Nanobody design against a DsbD N-terminal domain-containing protein

The target is a bacterial thiol:disulfide interchange protein DsbD N-terminal domain-containing protein.

Target sequence: MTSLVAACLIAAPAIAETDAHADAAKAYKIETSPSSLKIKKGEKGQAKVTVVPRSDAHVSPEAPLSVTVSAGPALELPKQKLGRPDAKATEGKGVEFEVPFVGKQPGKDELKAQITFFICTEKLCERQKREVALAVVVE

Starting nanobody, numbered sequentially along its chain: QVQLQESGGGLVQPGGSLRLSCAASGTLFENHVMGWYRQAPGKERELVASIAFVTFTKYAESVEGRFTISRDNVKNTLYLQMNSLKPEDTAMYYCRDRVRDSWGQGTQVTVSS

The two are predicted to dock like this:
Amino acid sequence: MTSLVAACLIAAPAIAETDAHADAAKAYKIETSPSSLKIKKGEKGQAKVTVVPRSDAHVSPEAPLSVTVSAGPALELPKQKLGRPDAKATEGKGVEFEVPFVGKQPGKDELKAQITFFICTEKLCERQKREVALAVVVE
Amino acid sequence: QVQLQESGGGLVQPGGSLRLSCAASGTLFENHVMGWYRQAPGKERELVASIAFVTFTKYAESVEGRFTISRDNVKNTLYLQMNSLKPEDTAMYYCRDRVRDSWGQGTQVTVSS
């Protein structure tokens, strides 16, 4: 046995695990679905933030799930932290959050949502933390 | 490196029960999808049950309602509770870690009167 064969035997388990983690990171996309990008002062709006898994993956129904939301001075956020009670399961085995906001003062603003969830593939479940942003104009 | 060892097989009468165990020689990674598979003589190895994380389980149609997969991460052990056993459940049973694509040695289950 050469040293190259021994190195291959040692490296194979690390490569398989690395590949599984890399695949999990690609096993979903995050979509936003604004019902309105322009609102008046005092007007209520919502943004949908959806984790859309690949067909062979799903969002864990039991692992920790949360959304933390922030915005600038043009928006008021009735709720800055959402959890599993606020989540709606989707038909594609994902989750959807509706993030409410209110126009506070005229200006351009950005609604930022950081979502933490576990994605499960055929091989593993892995924690993911992703951030999305939505531009909103208050008139 | 994790090694898997199945146990709990044997000869049992139709309608009986068995509990299979799969002991890991290292840390059983709770985020890995684990599975039980079986291979009957002359057939391909088939999935019986799998478990993702703690409670997300899948079962072959032929065993649903009769078999229960579970895991104990403190004991580093995967289980298959088999109830209402039938002659067609006769097979060599294997556990598998899908991340590492590693297999145990197998344990024979024979259901016969």

Every structure and binding outcome here is a computed prediction, not a measurement.

Q: The starting nanobody is the reference. Its F53 rests against target C125, F56 grazes target E62, and R98 lies against target K123 while forming a salt bridge and a hydrogen bond with target E122. What do the swaps F53→G, F56→I and R98→S do together?

A: They are predicted to weaken binding greatly, and no reliable bound structure emerges. Losing the ring at 53 and the charge at 98 could both be costly, but this design cannot separate the swaps.

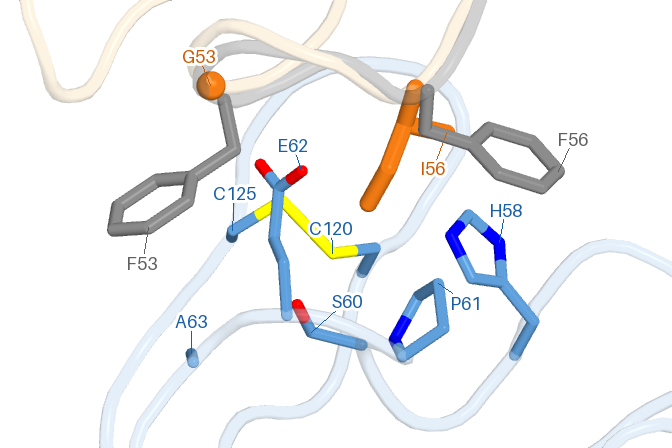
Binder F53→G and F56→I overlaid on the reference pose near target H58, E62 and C125, with old side chains gray, new ones orange and target residues blue. Only one of the repeated predictions is pictured each time, with dashes for its possible hydrogen bonds; the text follows the consensus of the predictions, so the two can differ.

Q: Binder N31 in CDR1 hydrogen-bonds backbone to backbone with target C125, while F53 contacts C125 and F56 brushes target E62. How does a design with N31→L, F53→H and F56→Y fare?

A: Predicted binding is much weaker, with no dependable placement on the target. The more polar histidine may suit the cysteine poorly, or leucine may disturb CDR1. The cause remains open.

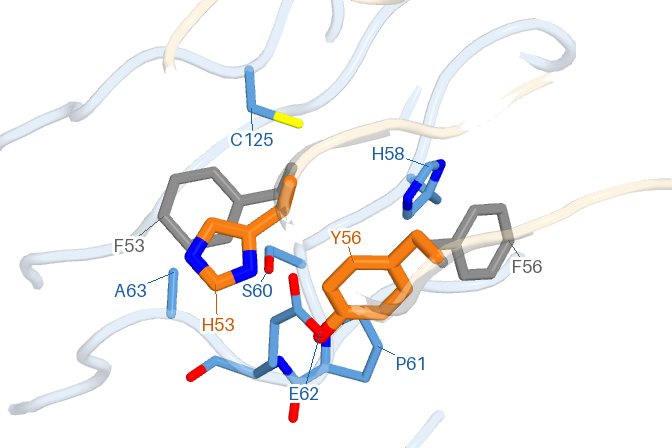
Binder F53→H and F56→Y superimposed on the reference pose, with target H58, P61, E62 and C125.

Q: Binder L28 and V54 have no consistent contact with the target, and F53 sits against target C125. What follows from L28→I, F53→L and V54→I?

A: The combination is predicted to strengthen binding and becomes the reference. L53 packs against both target E62 and C125, the backbone of I54 hydrogen-bonds to E62, and binder T55 now packs there too. I28 still makes no lasting contact. A flexible leucine may let CDR2 settle closer than the rigid ring does, though no swap is tested alone here.

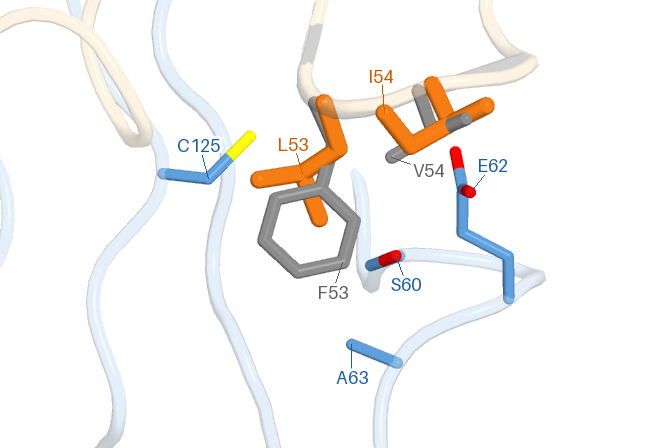
Binder F53→L and V54→I beside target S60, E62, A63 and C125.

Q: Binder L53 now touches target E62 and C125. What happens with L53→V alone?

A: This swap is predicted to weaken binding sharply, leaving no trustworthy pose, so leucine stays. Valine is also nonpolar, but it is shorter and branches next to the backbone. The site probably needs reach and shape as well as hydrophobicity.

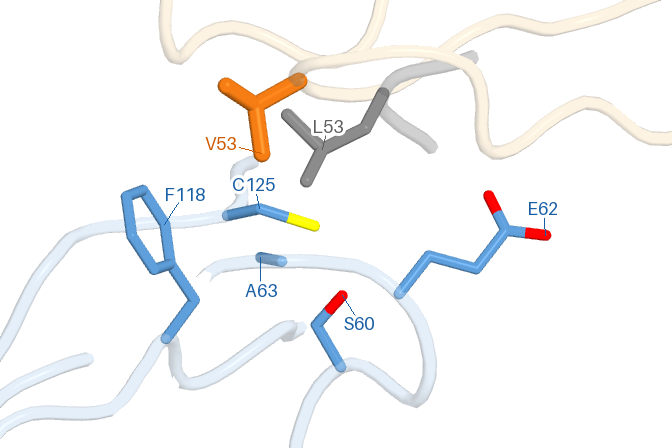
Binder L53→V with target E62, A63, F118 and C125.

Q: In the reference, H32 hydrogen-bonds to target E17, R100 forms a salt bridge with the same glutamate, and L53 contacts target E62 and C125. What about H32→Y, L53→E and R100→H?

A: Together they are predicted to weaken binding severely, and the complex cannot be modelled with confidence. Glutamate at 53 would put a negative charge beside target E62, while histidine at 100 is shorter than arginine and mostly uncharged. Either could contribute, as could the bulkier tyrosine.

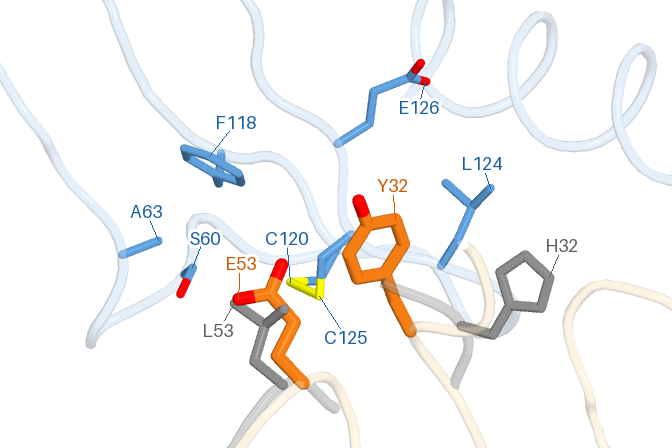
Binder H32→Y and L53→E laid over the reference pose near target F118, L124, C125 and E126.

Q: Binder V33 nestles against target E122, K123 and L124 and shares a backbone hydrogen bond with K123. What is the effect of V33→I?

A: It is predicted to weaken binding. I33 keeps the backbone bond and the packing on K123 and L124, but loses E122. Elsewhere, binder N31 loses its side-chain bond to the backbone of target C125, and L53 and I54 lose contact with target E62. The extra carbon probably nudges the nanobody out of a close fit.

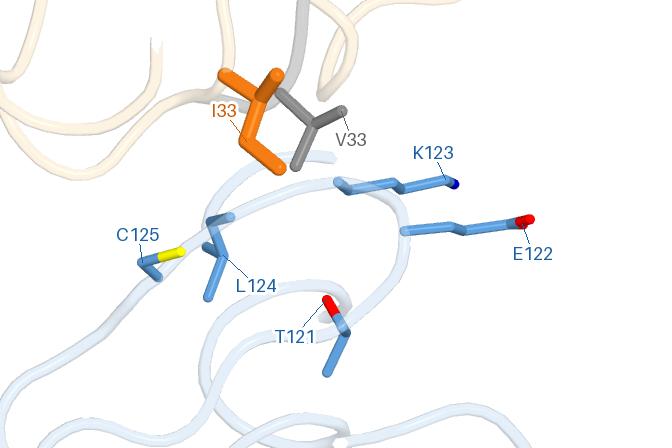
Binder V33→I against target E122, K123, L124 and C125.

Q: With L53 still lying against target E62 and C125, how does L53→N compare?

A: A large loss of binding is predicted. N53 holds no stable contact, and the side-chain bond from binder N31 to target C125, the packing of V33 on target E122 and the bond from I54 to target E62 all disappear. Asparagine resembles leucine in outline but is polar, which suggests that nonpolar packing here supports the neighbouring contacts.

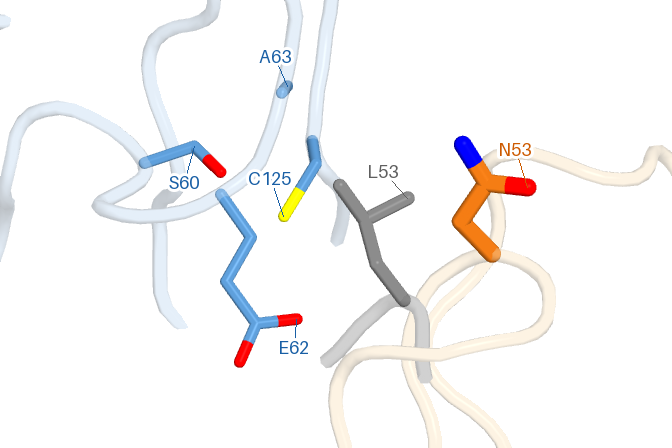
Binder L53→N near target S60, E62, A63 and C125.

Q: Binder A52 lightly touches target E62 and C125, and L53 packs on both. R98 hydrogen-bonds to the backbone of target E122 and lies along target K123. What comes of A52→S, L53→S and R98→L?

A: The design is predicted to bind far more weakly and finds no convincing pose. A small polar residue at 53 may be enough to explain this, given the valine and asparagine results. Leucine at 98 also cannot make arginine's hydrogen bond.

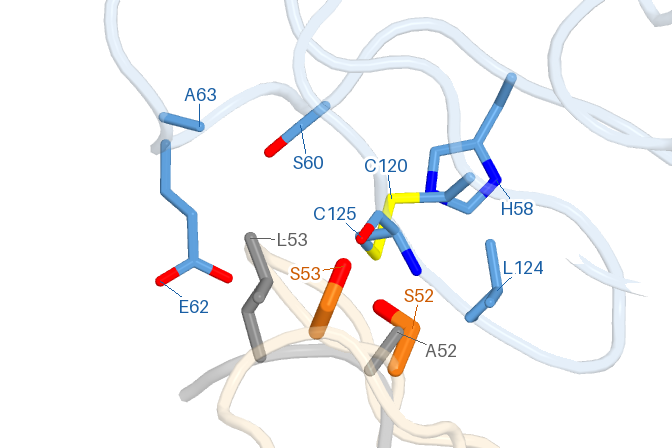
Binder A52→S and L53→S overlaid on the reference pose, with target E62, A63, L124 and C125.

Q: V99 in CDR3 packs between target E17 and A20, on a helix, and target K123 and L124, on a loop. What does V99→D do?

A: It is predicted to weaken binding drastically, with no reliable complex to inspect. Aspartate would place a charge against the nonpolar A20 and L124 and close to the negative E17. The nearby K123 apparently does not compensate.

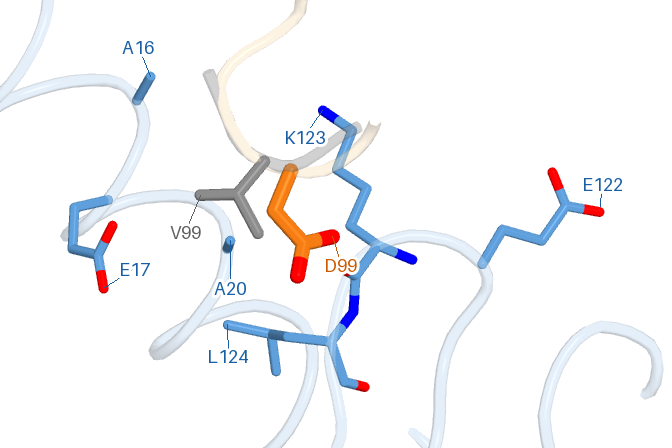
Binder V99→D placed on the reference pose among target E17, A20, K123 and L124.

Q: The backbone of binder I54 bonds to target E62, R98 contacts target E122 and K123, and V99 packs on target E17, A20, K123 and L124. How do I54→T, R98→S and V99→N fare together?

A: Predicted binding falls steeply, and the pose is uncertain. Asparagine at 99 may give up the same nonpolar packing as aspartate, but with CDR2 and R98 also altered, it cannot take sole blame.

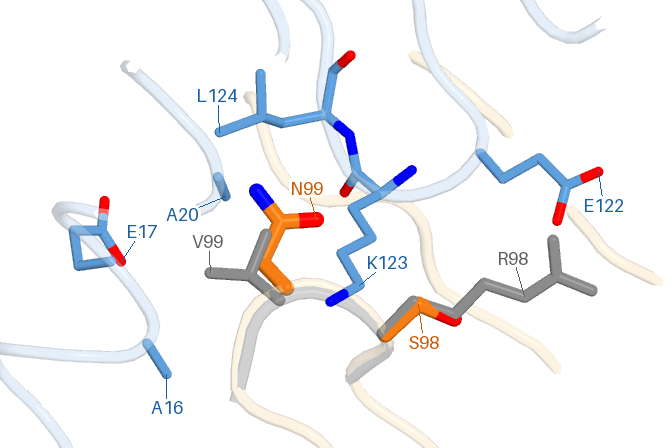
Binder R98→S and V99→N superimposed on the reference pose near target E17, A20, E122, K123 and L124.

Q: In the current reference, binder F56 lies against target H58 and P61. What happens with F56→Y alone?

A: The swap is predicted to strengthen binding, and this design becomes the reference. Y56 keeps both contacts, and its backbone gains a hydrogen bond to target E62. Binder K58 also comes near target K93, a like-charge pairing unlikely to help. Tyrosine preserves a flat ring against histidine and proline and may seat the loop better, although its hydroxyl has no evident partner. The earlier loss with N31→L, F53→H and F56→Y therefore probably reflects the other swaps.

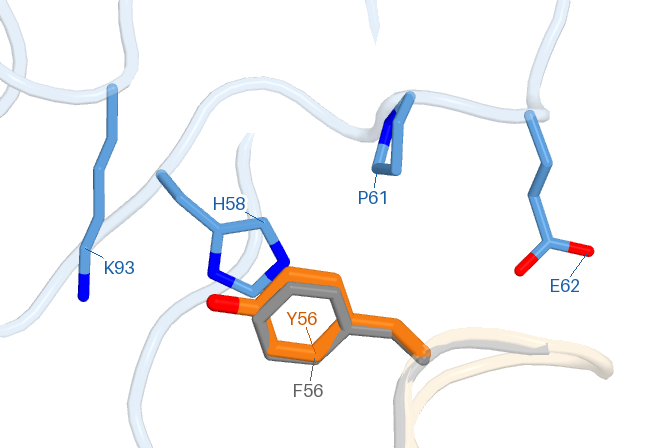
Binder F56→Y with target H58, P61, E62 and K93.

Q: Binder I54 meets target E62 through a backbone hydrogen bond. What does I54→V, a return to the starting residue, do?

A: It is predicted to leave binding about the same, so the reference keeps isoleucine. V54 makes the same bond, and isoleucine's extra carbon appears dispensable. This points toward F53→L as the source of the earlier gain, though L28→I is never tested separately.

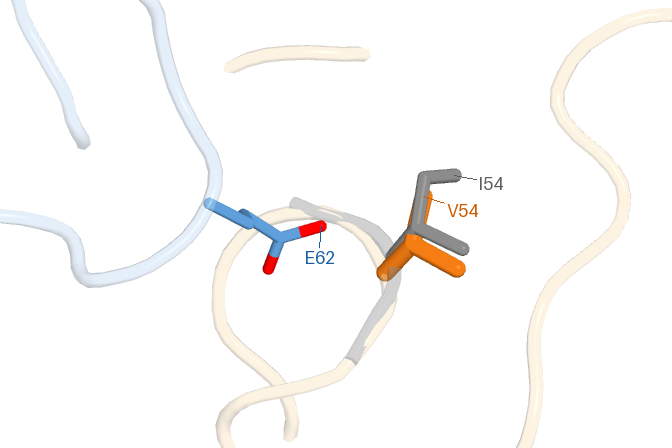
Binder I54→V beside target E62.

Q: Binder V33 still packs on target E122, K123 and L124, with its backbone bond to K123. How does V33→I fare now that Y56 is present?

A: Here it is predicted to weaken binding greatly. I33 holds K123 and L124 but loses E122. Binder L53 gains contact with target F118, and V99 with target A20. However, the side-chain bond from N31 to target C125 goes again, as do the contacts of L53 and I54 with target E62. The repeated pattern suggests that the larger side chain shifts the interface, and that the new packing does not repay the losses.

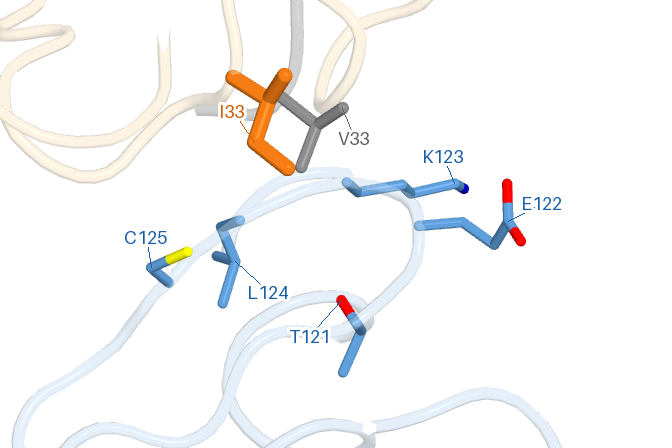
Binder V33→I alongside target T121, E122, K123, L124 and C125.

Q: Binder A52 makes only glancing contact with target E62 and C125. What is the result of A52→G?

A: The prediction is much weaker binding, without a credible pose. Such light contacts do not explain a loss this large. Glycine may make CDR2 too flexible, or the missing methyl group may leave a gap in the nanobody's own packing.

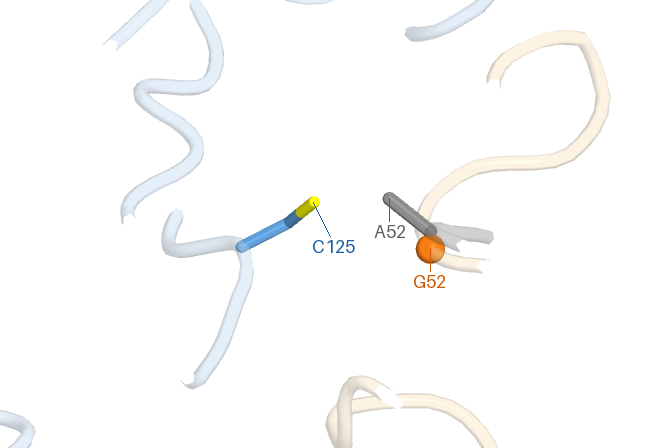
Binder A52→G laid over the reference pose near target C125.

Q: Binder V33 contacts target E122, K123 and L124, L53 touches target E62 and C125, and Y56 rests on target H58 and P61 while bonding to E62. What about V33→P, L53→W and Y56→I?

A: These swaps are predicted to weaken binding heavily, and no dependable complex results. Proline lacks the backbone NH that could bond to target K123, tryptophan may crowd position 53, and isoleucine removes the ring at 56. Their separate effects are unknown.

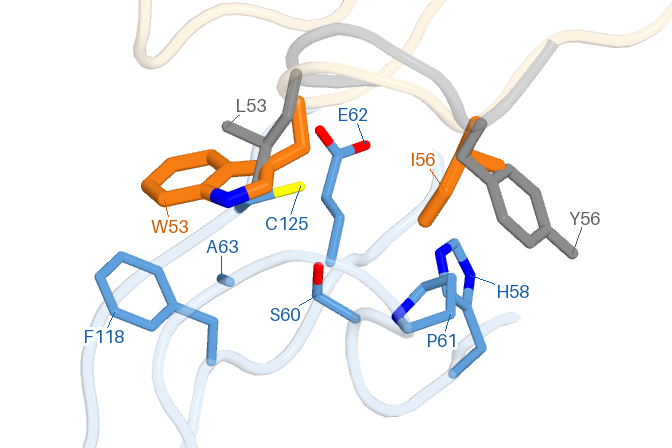
Binder L53→W and Y56→I overlaid on the reference pose, with target H58, P61, E62, F118 and C125.

Q: Binder I54 bonds to target E62 through its backbone. What follows from I54→N?

A: Binding is predicted to weaken substantially. N54 has no persistent target contact, L53 leaves target E62, T55 loses its backbone bond to E62, and N31 loses its side-chain bond to target C125. Since valine and isoleucine both serve, a branched nonpolar side chain probably holds the loop in the shape these contacts need.

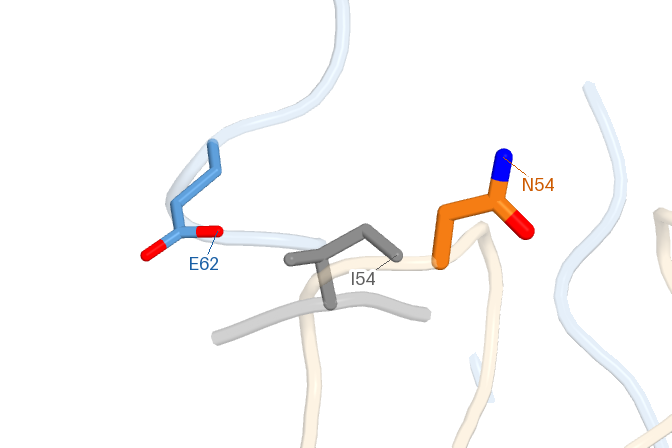
Binder I54→N near target E62.

Q: Binder V33 lies against target E122, K123 and L124 and pairs with the backbone of K123. What does V33→N do?

A: It is predicted to weaken binding markedly, leaving the nanobody without a reliable placement. Asparagine could in principle make the same backbone bond, but its polar amide probably packs poorly against L124 and the carbon chain of K123. Alongside the isoleucine results, this suggests that both size and polarity matter.

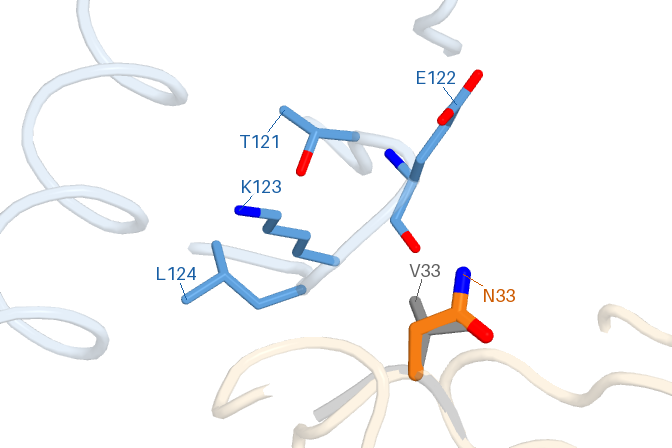
Binder V33→N superimposed on the reference pose beside target T121, E122, K123 and L124.

The best design overall carries L28→I, F53→L, V54→I and F56→Y. It is predicted to bind far more strongly than the starting nanobody, with moderate confidence in the modelled interface.

Final sequence: QVQLQESGGGLVQPGGSLRLSCAASGTIFENHVMGWYRQAPGKERELVASIALITYTKYAESVEGRFTISRDNVKNTLYLQMNSLKPEDTAMYYCRDRVRDSWGQGTQVTVSS

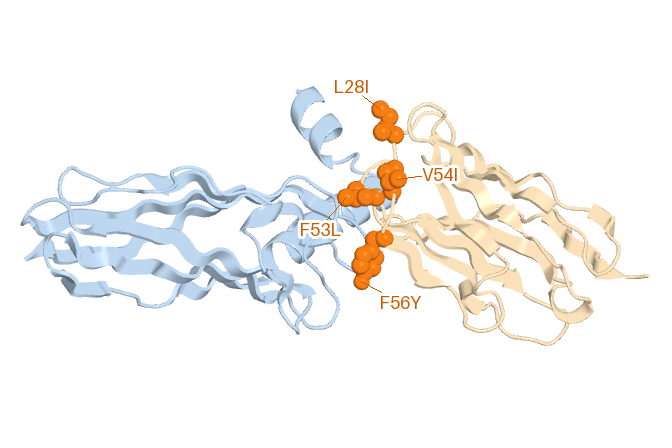
The whole final complex, with the target pale blue, the binder pale orange and side chains that differ from the start as orange spheres.

Against the target stretch from E122 to C125, the predictions favor backbone pairing by binder N31 and V33, with compact nonpolar side chains alongside. Valine suits position 33 better than the larger isoleucine or polar asparagine. Valine also suits 99, between the target's helix and loop, where aspartate should be avoided.

Around target E62, they favor a CDR2 that presents its backbone for hydrogen bonding, helped by the side chain of T55. That means alanine rather than glycine at 52, leucine at 53 to reach both E62 and C125, and isoleucine or valine at 54. Position 56 does best with tyrosine against target H58 and P61. Avoid shortening 53 or placing asparagine at 53 or 54.

Binder H32 and R100 supply polar contacts to target E17, and R98 bonds to target E122. Keeping them is prudent, though they, like N31, are only ever swapped in combination, so their individual importance remains uncertain.